# Side-chain changes in a minibinder against an ABC-three component system protein

The target was an ABC-three component systems C-terminal domain-containing protein from Bacteroidota.

Target sequence: MIEQANNGAGNQYAALRDINIVEQSAKITSNFSEIINILGEQLGVNDSADSLPSSPFSPEDKISYNNVTTYKEIIDEFKVFVGKLSMIYNEYDKQGLNTTANTLLNIKLTYLKIKSKLLKENPSKNAIDVIRENADGIFLEVENQLFNEIKNSSNITASRDVINISLQVIMIDAFMRCKILEEPIKHVAS

Starting binder sequence: GEEEYLSQFDFNDEQKEQVDKFLDYQKSLMKAFEKFFGLTPKRKERIDKFLMFRLKHFVKRLLQ

The predicted pose of the binder on its target:
């Protein structure tokens, strides 16, 4: 517990050194922040009401399967901006970078951690029923964890407004790619 | 709205700070929706319901 003491002249010097160490070692880059910096420039440039069509997946099947209700309205409203994010992801893929895959994996792992905790809290209930009862809450928990990573990253340059709206687009896209909540085909196949 | 919903709870100082930060997040998100997409009355109603759900969920977790 290096950063606990701030109680005097000696502690001021120790705190100053600890601040520099934490700033160097704790703040790392985030792929979300890099993407948000780029995406925010595109969202703020023109009338986004005429942007590209929404996801190539069927969002309605995923919404119904997972019983998404509150977030359904947000998904319906903003899915048209997923195309802008797809362009960014395609550029990473074109360059042979793993940024898209690693970003989507991070989101998936975040969801799986939240899902695991929720299922442990409800051990006698069917897993999909637990998820369906909590779908909108799970969305919010994923959002909160990703926001914290972005806020604490060393490479975020976008304004708070841009971060907030860009994160919604990232999450909607990830949902359409079945990285948040359950994939209907996977459960039907079992 | 939000103030009426929150008035029914007796938050300690730490909880009040967390609620205030969350409300600030929500105000920023509403402003971002307006700035980038505009707010029709129908869209504003949808976003208001969305933000109220998020507040209720946050308070439940905070008071656990």
């Amino acid at each position: 517990m290096i950063e606990q003491a701030n109680n005097g002249a000696g502690n001021q010097y120790a705190a100053l050194r600890d601040i520099n160490i934490v700033e160097q070692s704790a703040k790392i880059t985030s792929n979300f922040s890099e993407i948000i910096n780029i995406l925010g420039e595109q969202l703020g440039v023109n009338d986004s009401a005429d942007s590209l069509p929404s996801s190539p997946f069927s969002p309605e099947d995923k919404i119904s399967y997972n019983n998404v209700t509150t977030y359904k309205e947000i998904i319906d409203e903003f899915k048209v901006f997923v195309g802008k994010l797809s362009m960014i992801y395609n550029e990473y893929d074109k360059q042979g970078l793993n940024t898209t895959a690693n970003t989507l994996l991070n989101i998936k792992l975040t969801y799986l951690k939240i899902k695991s905790k929720l299922l442990k809290e409800n051990p006698s209930k069917n897993a999909i029923d637990v998820i369906r009862e909590n779908a909108d809450g799970i969305f919010l928990e994923v959002e909160n964890q990703l926001f914290n990573e972005i806020k604490n990253s060393s490479n975020i340059t976008a304004s708070r407004d841009v971060i907030n709206i860009s994160l919604q687009v990232i999450m909607i896209d990830a949902f359409m790619r079945c990285k948040i909540l359950e994939e209907p085909i996977k459960h039907v196949a079992s | 709205g939000e103030e009426e919903y929150l008035s029914q709870f007796d938050f300690n100082d730490e909880q009040k700070e967390q609620v205030d930060k969350f409300l600030d997040y929500q105000k920023s998100l509403m402003k971002a929706f307006e700035k980038f997409f505009g707010l029709t009355p129908k869209r504003k109603e949808r976003i208001d319901k969305f933000l109220m759900f998020r507040l209720k969920h946050f308070v439940k977790r905070l008071l656990q």

All structures and binding outcomes described here came from computational predictions of the complex, not from measurement.

## The central aromatic contact and the second helix

In the first trial, Phe50Arg was predicted to leave the starting design a poorer binder. Phe50, in the binder's third helix, had rested against Tyr71 and Ile74 of the target, whereas the arginine variant could not be placed reliably. A charged group probably suited this hydrophobic patch poorly, and the starting sequence remained the working design.

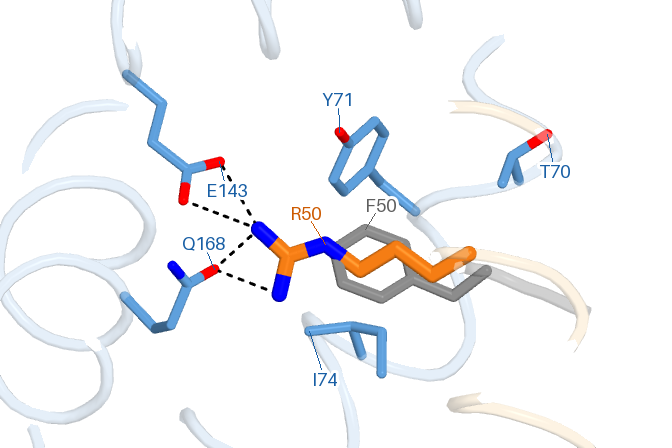
Phe50Arg is shown with the old side chain in gray, the new one in orange, and target residues including Tyr71 and Ile74 in blue. Here and below, any dashes link polar atoms that lie close in one sampled model; the text follows the consensus of the predictions, so the two can differ.

With Phe36Tyr, in the second helix, the working design was expected to be roughly matched as a binder. The phenylalanine had touched target residues Leu43, Gly44, Val162 and Ile165. Tyrosine kept Leu43 and Val162, while binder Arg46 gained contact with target Glu77. The added hydroxyl appeared to be tolerated without benefit, and the change was not kept.

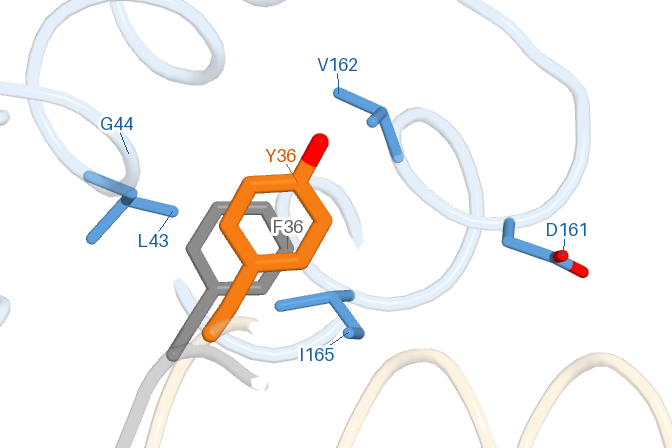
Phe36Tyr is shown beside target Leu43, Gly44, Val162 and Ile165.

Tyr25Arg, also in the second helix, was predicted to be highly favorable for binding. Tyrosine had lain against the target's Phe147 and Arg160. Arginine preserved the Phe147 contact and added a salt bridge to Glu143 and a hydrogen bond to Asn144; elsewhere, binder Lys31 paired with target Asp161. Its long aliphatic stem and charged tip plausibly suited a site where an aromatic ring adjoined polar and acidic groups. The change entered the working design.

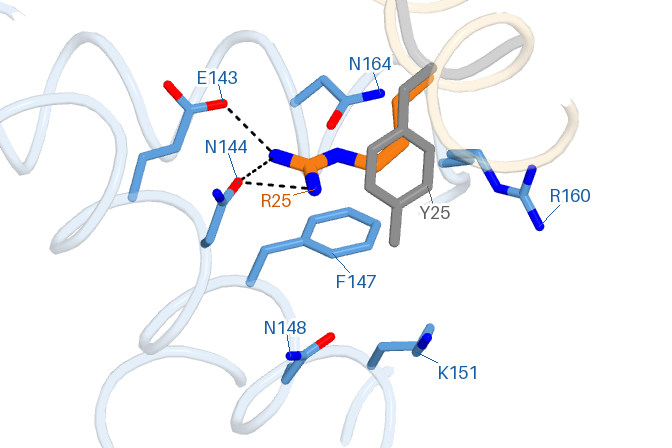
Tyr25Arg is shown with target Glu143, Asn144, Phe147 and Arg160.

Against this new working design, Phe37Ile was predicted to leave binding essentially unchanged. Phe37, toward the end of the second helix, had met target Leu43, Phe78, Phe81 and Ile165, of which isoleucine reached only Phe78 and Phe81. An aromatic ring therefore seemed dispensable here, although isoleucine was not adopted.

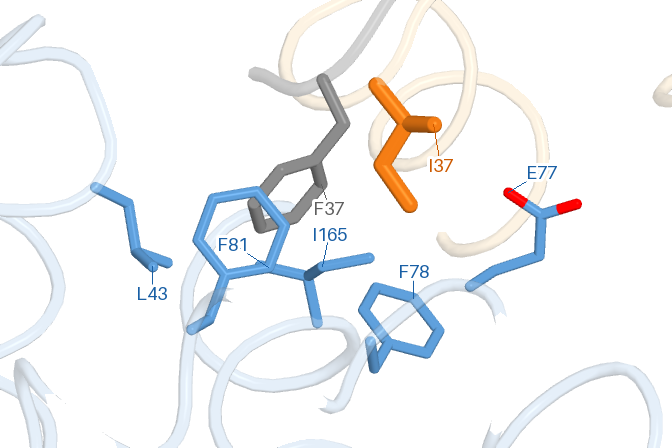
Phe37Ile is shown among target Leu43, Phe78, Phe81 and Ile165.

A variant carrying Lys31Glu was expected to bind about as well as the working design. Reversing this second-helix charge removed the salt bridge to target Asp161 and left the glutamate without a stable partner. Binder Ser28 also lost its hydrogen bond to Asp161, and binder Arg43 its packing against target Glu77. The contacts did not explain why these losses cost so little. Lysine was retained.

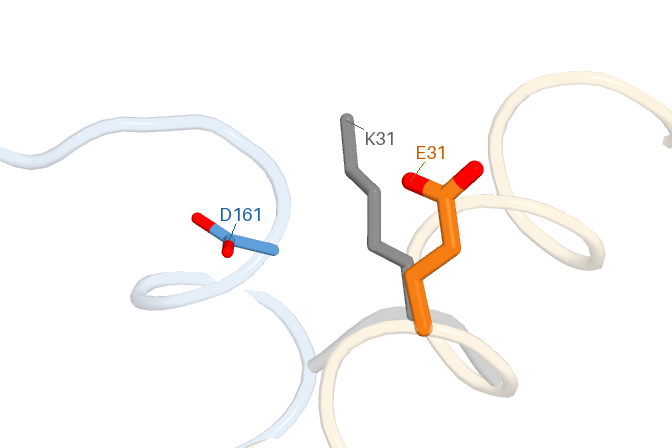
Lys31Glu is shown next to target Asp161.

## The third helix around target Thr70 and Glu143

Phe53Leu was computed to be favorable for binding. The phenylalanine had contacted target Thr70 and Asp136, while leucine touched Thr70 alone. Binder Phe22 now met target Leu140, and binder Lys49 formed a salt bridge with target Glu73. In exchange, binder Arg46 lost its bridge to Glu73, and binder His57 its contacts with target Gly137 and Leu140. The smaller side chain may have let the helices settle more comfortably, and it was carried forward.

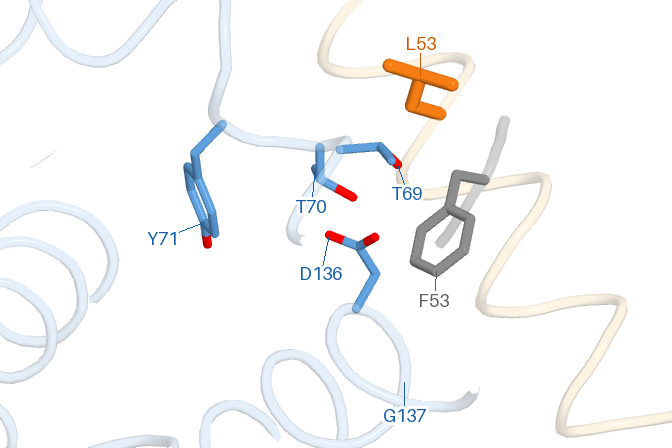
Phe53Leu is shown near target Thr70 and Asp136.

Arg54Ala was predicted to make the working design a far poorer binder. Arg54 had formed a salt bridge with target Glu143, the same carboxylate engaged by binder Arg25. Alanine offered neither the charge nor the reach for this pairing, which may explain why no dependable binding arrangement emerged. The change was discarded.

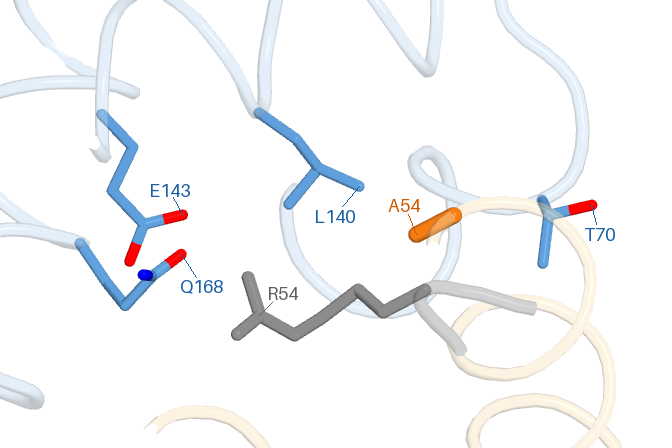
Arg54Ala is shown with target Thr70, Leu140, Glu143 and Gln168.

## The surfaces around target Ile165 and Glu143

When Phe36Leu was tried, the working design was expected to remain the better binder. Leucine still reached target Leu43 and Ile165 but no longer Val162, and the neighboring binder residue Phe37 lost contact with target Phe78 and Ile165. Since tyrosine had been tolerated, the position appeared to need the size or flat face of an aromatic ring. Phenylalanine stayed.

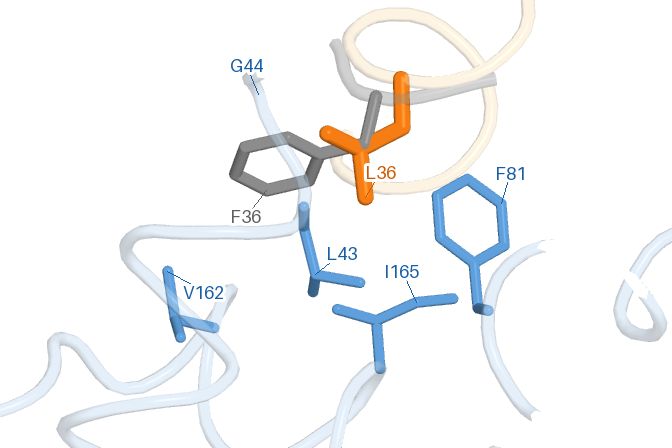
Phe36Leu is shown beside target Leu43, Val162 and Ile165.

Arg54Ser, back on the third helix, was predicted to be strongly unfavorable for binding. The arginine that bridged to target Glu143 was again removed, and the complex could not be modelled with confidence. A small polar residue thus failed just as alanine had, suggesting a need for length, positive charge or both. Arg54 was kept.

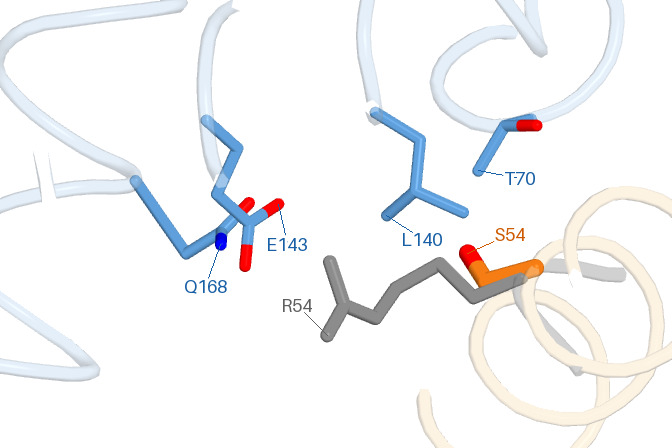
Arg54Ser is shown laid onto the earlier design's pose, with target Thr70, Leu140, Glu143 and Gln168.

Relative to the working design, Ala32Tyr was predicted to yield a much poorer binder. The alanine's methyl group, on the second helix, had sat against target Asp161 and Ile165, whereas the placement of the tyrosine variant was uncertain. The two proteins probably approached too closely here to admit a large ring, and alanine was retained.

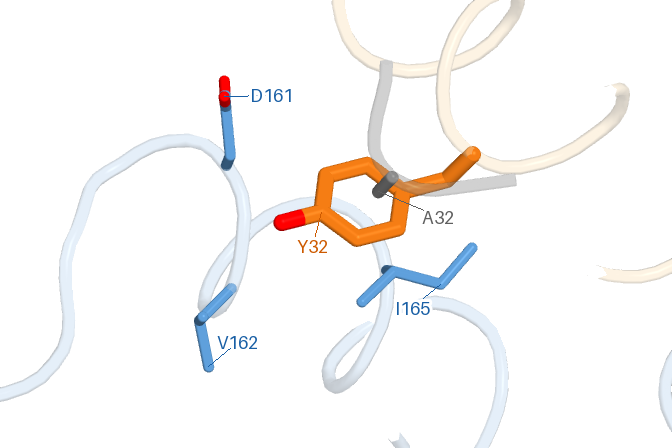
Ala32Tyr is shown with target Asp161, Val162 and Ile165.

The working design was also expected to outperform a variant with Leu29Met. Leucine, one helical turn from Ala32, had contacted target Asn164 and Ile165, while methionine met Gln168 instead. The branched side chain may have filled this space better than a longer, more flexible one. The change was set aside.

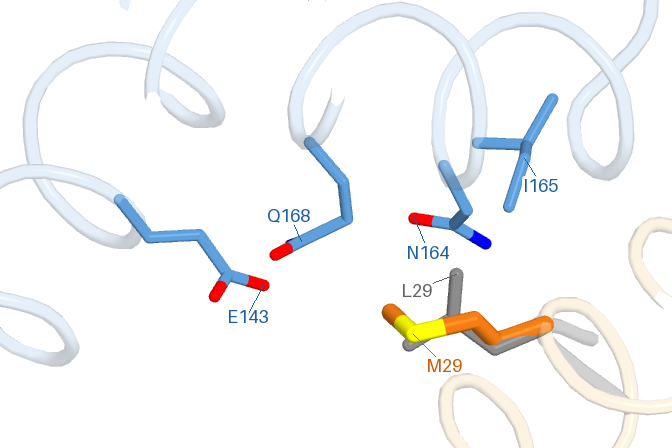
Leu29Met is shown near target Asn164, Ile165 and Gln168.

Arg25Leu was computed to be highly unfavorable for binding. Leucine gave up the salt bridge to target Glu143, the hydrogen bond to Asn144 and the contact with Phe147, leaning instead on Arg160. Contacts shifted elsewhere too: binder Phe22 parted from target Leu140 and binder Leu29 from target Ile165, although binder Arg46 regained its bridge to target Glu73. With both leucine and tyrosine far behind arginine, its polar interactions seemed to matter more than hydrophobic bulk. Arg25 remained.

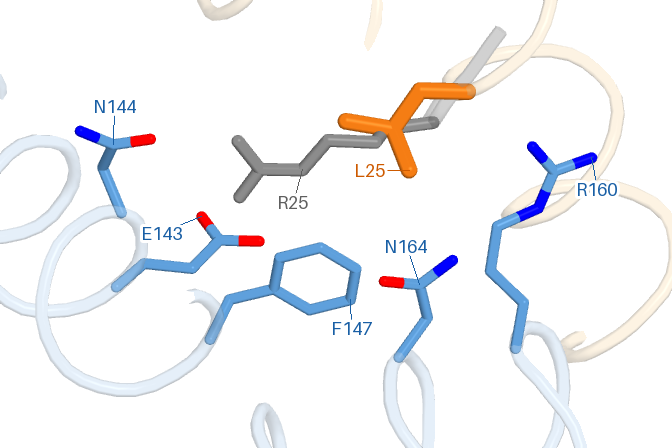
Arg25Leu is shown with target Glu143, Asn144, Phe147 and Arg160.

## The patches around target Phe81 and Asp136

Phe37Leu was predicted to make the working design a better binder. Phenylalanine had touched target Glu77, Phe78, Phe81 and Ile165, whereas leucine kept only Phe81, so the contacts alone did not account for the gain. Because the equally sized isoleucine had been neutral, side-chain shape or leucine's greater preference for helices may have contributed, although isoleucine was tested before Phe53Leu was present. Leucine joined the working design.

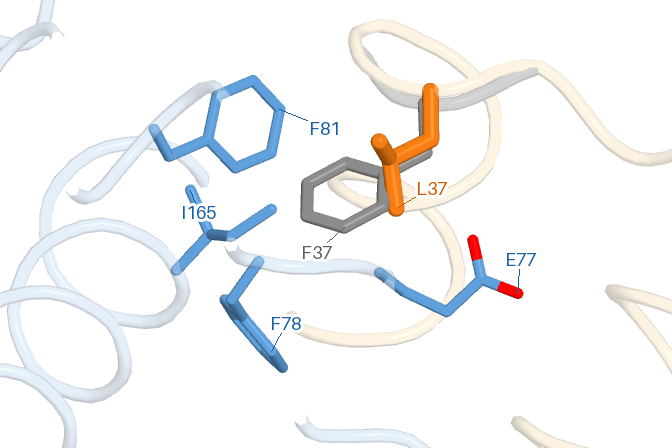
Phe37Leu is shown among target Glu77, Phe78, Phe81 and Ile165.

Faced with Leu53Trp, the working design was expected to be the stronger binder. Tryptophan extended this third-helix position's contacts from target Thr70 to Asp136, Gly137 and Leu140. Among other shifts, the salt bridge to target Glu73 passed from binder Lys49 back to Arg46, reversing the exchange seen with Phe53Leu. Leucine had now outperformed both aromatic residues, suggesting that bulk here disturbed the surrounding fit, and it was kept.

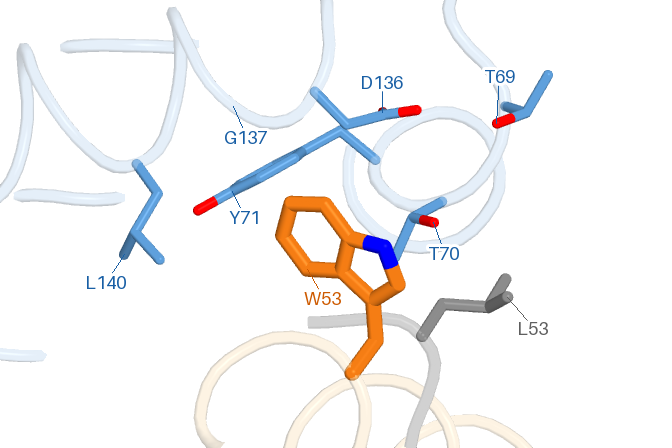
Leu53Trp is shown beside target Thr70, Asp136, Gly137 and Leu140.

His57Tyr, a turn further along the third helix, was predicted to leave the working design a poorer binder. Both side chains touched target Asp136, but with tyrosine present, binder Arg61 lost its contact with target Gly137 and its salt bridge to Glu141. The larger ring may have displaced Arg61, a loss that a new contact between binder Leu37 and target Glu77 apparently did not offset. Histidine was retained.

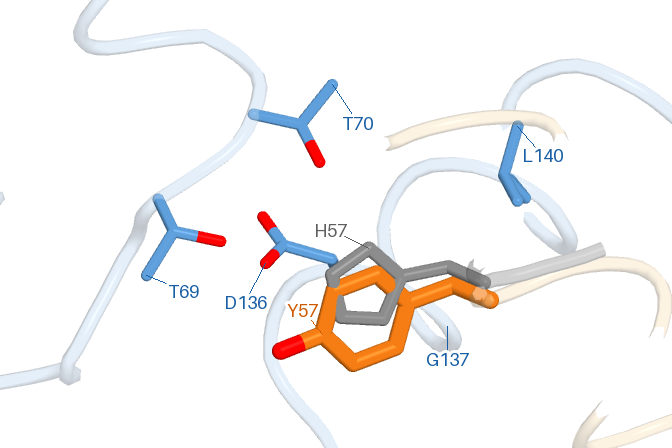
His57Tyr is shown near target Asp136, Gly137 and Leu140.

## The interface as a whole

The best design combined Tyr25Arg, Phe53Leu and Phe37Leu. It had a confidently modelled interface and was predicted to bind far better than the starting design.

Final binder sequence: GEEEYLSQFDFNDEQKEQVDKFLDRQKSLMKAFEKFLGLTPKRKERIDKFLMLRLKHFVKRLLQ

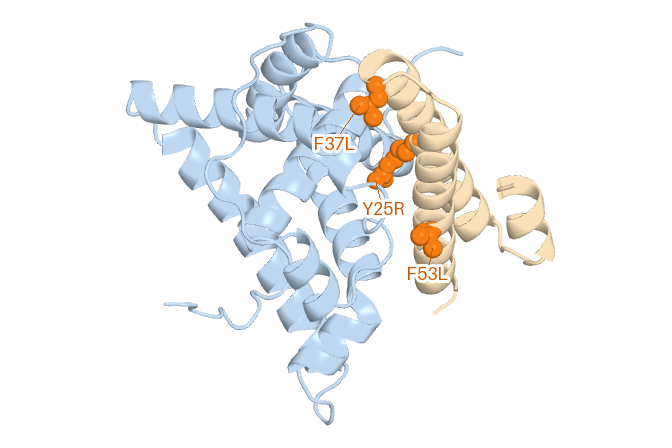
The final complex is shown with the target in pale blue, the binder in pale orange, and the side chains that differ from the start as orange spheres.

Above all, the predictions favored arginine at binder positions 25 and 54, both paired with target Glu143; every alternative tested at either position was far poorer. They also favored a hydrophobic face of well-matched side chains: phenylalanine at 50 against target Tyr71 and Ile74, an aromatic ring at 36 against Leu43 and Val162, and a small alanine at 32 against Asp161 and Ile165. Leucine was preferred at binder positions 29, 37 and 53, beside target Ile165, Phe81 and Thr70 respectively.

The predictions argued against shortening Arg54, placing arginine at 50, leucine at 36 or methionine at 29, and introducing large rings at 32, 53 or 57. Not every salt bridge mattered equally, since binder position 31 tolerated charge reversal. Nor were additional contacts a reliable guide, for at positions 37 and 53 the favored side chain was the one that touched less of the target.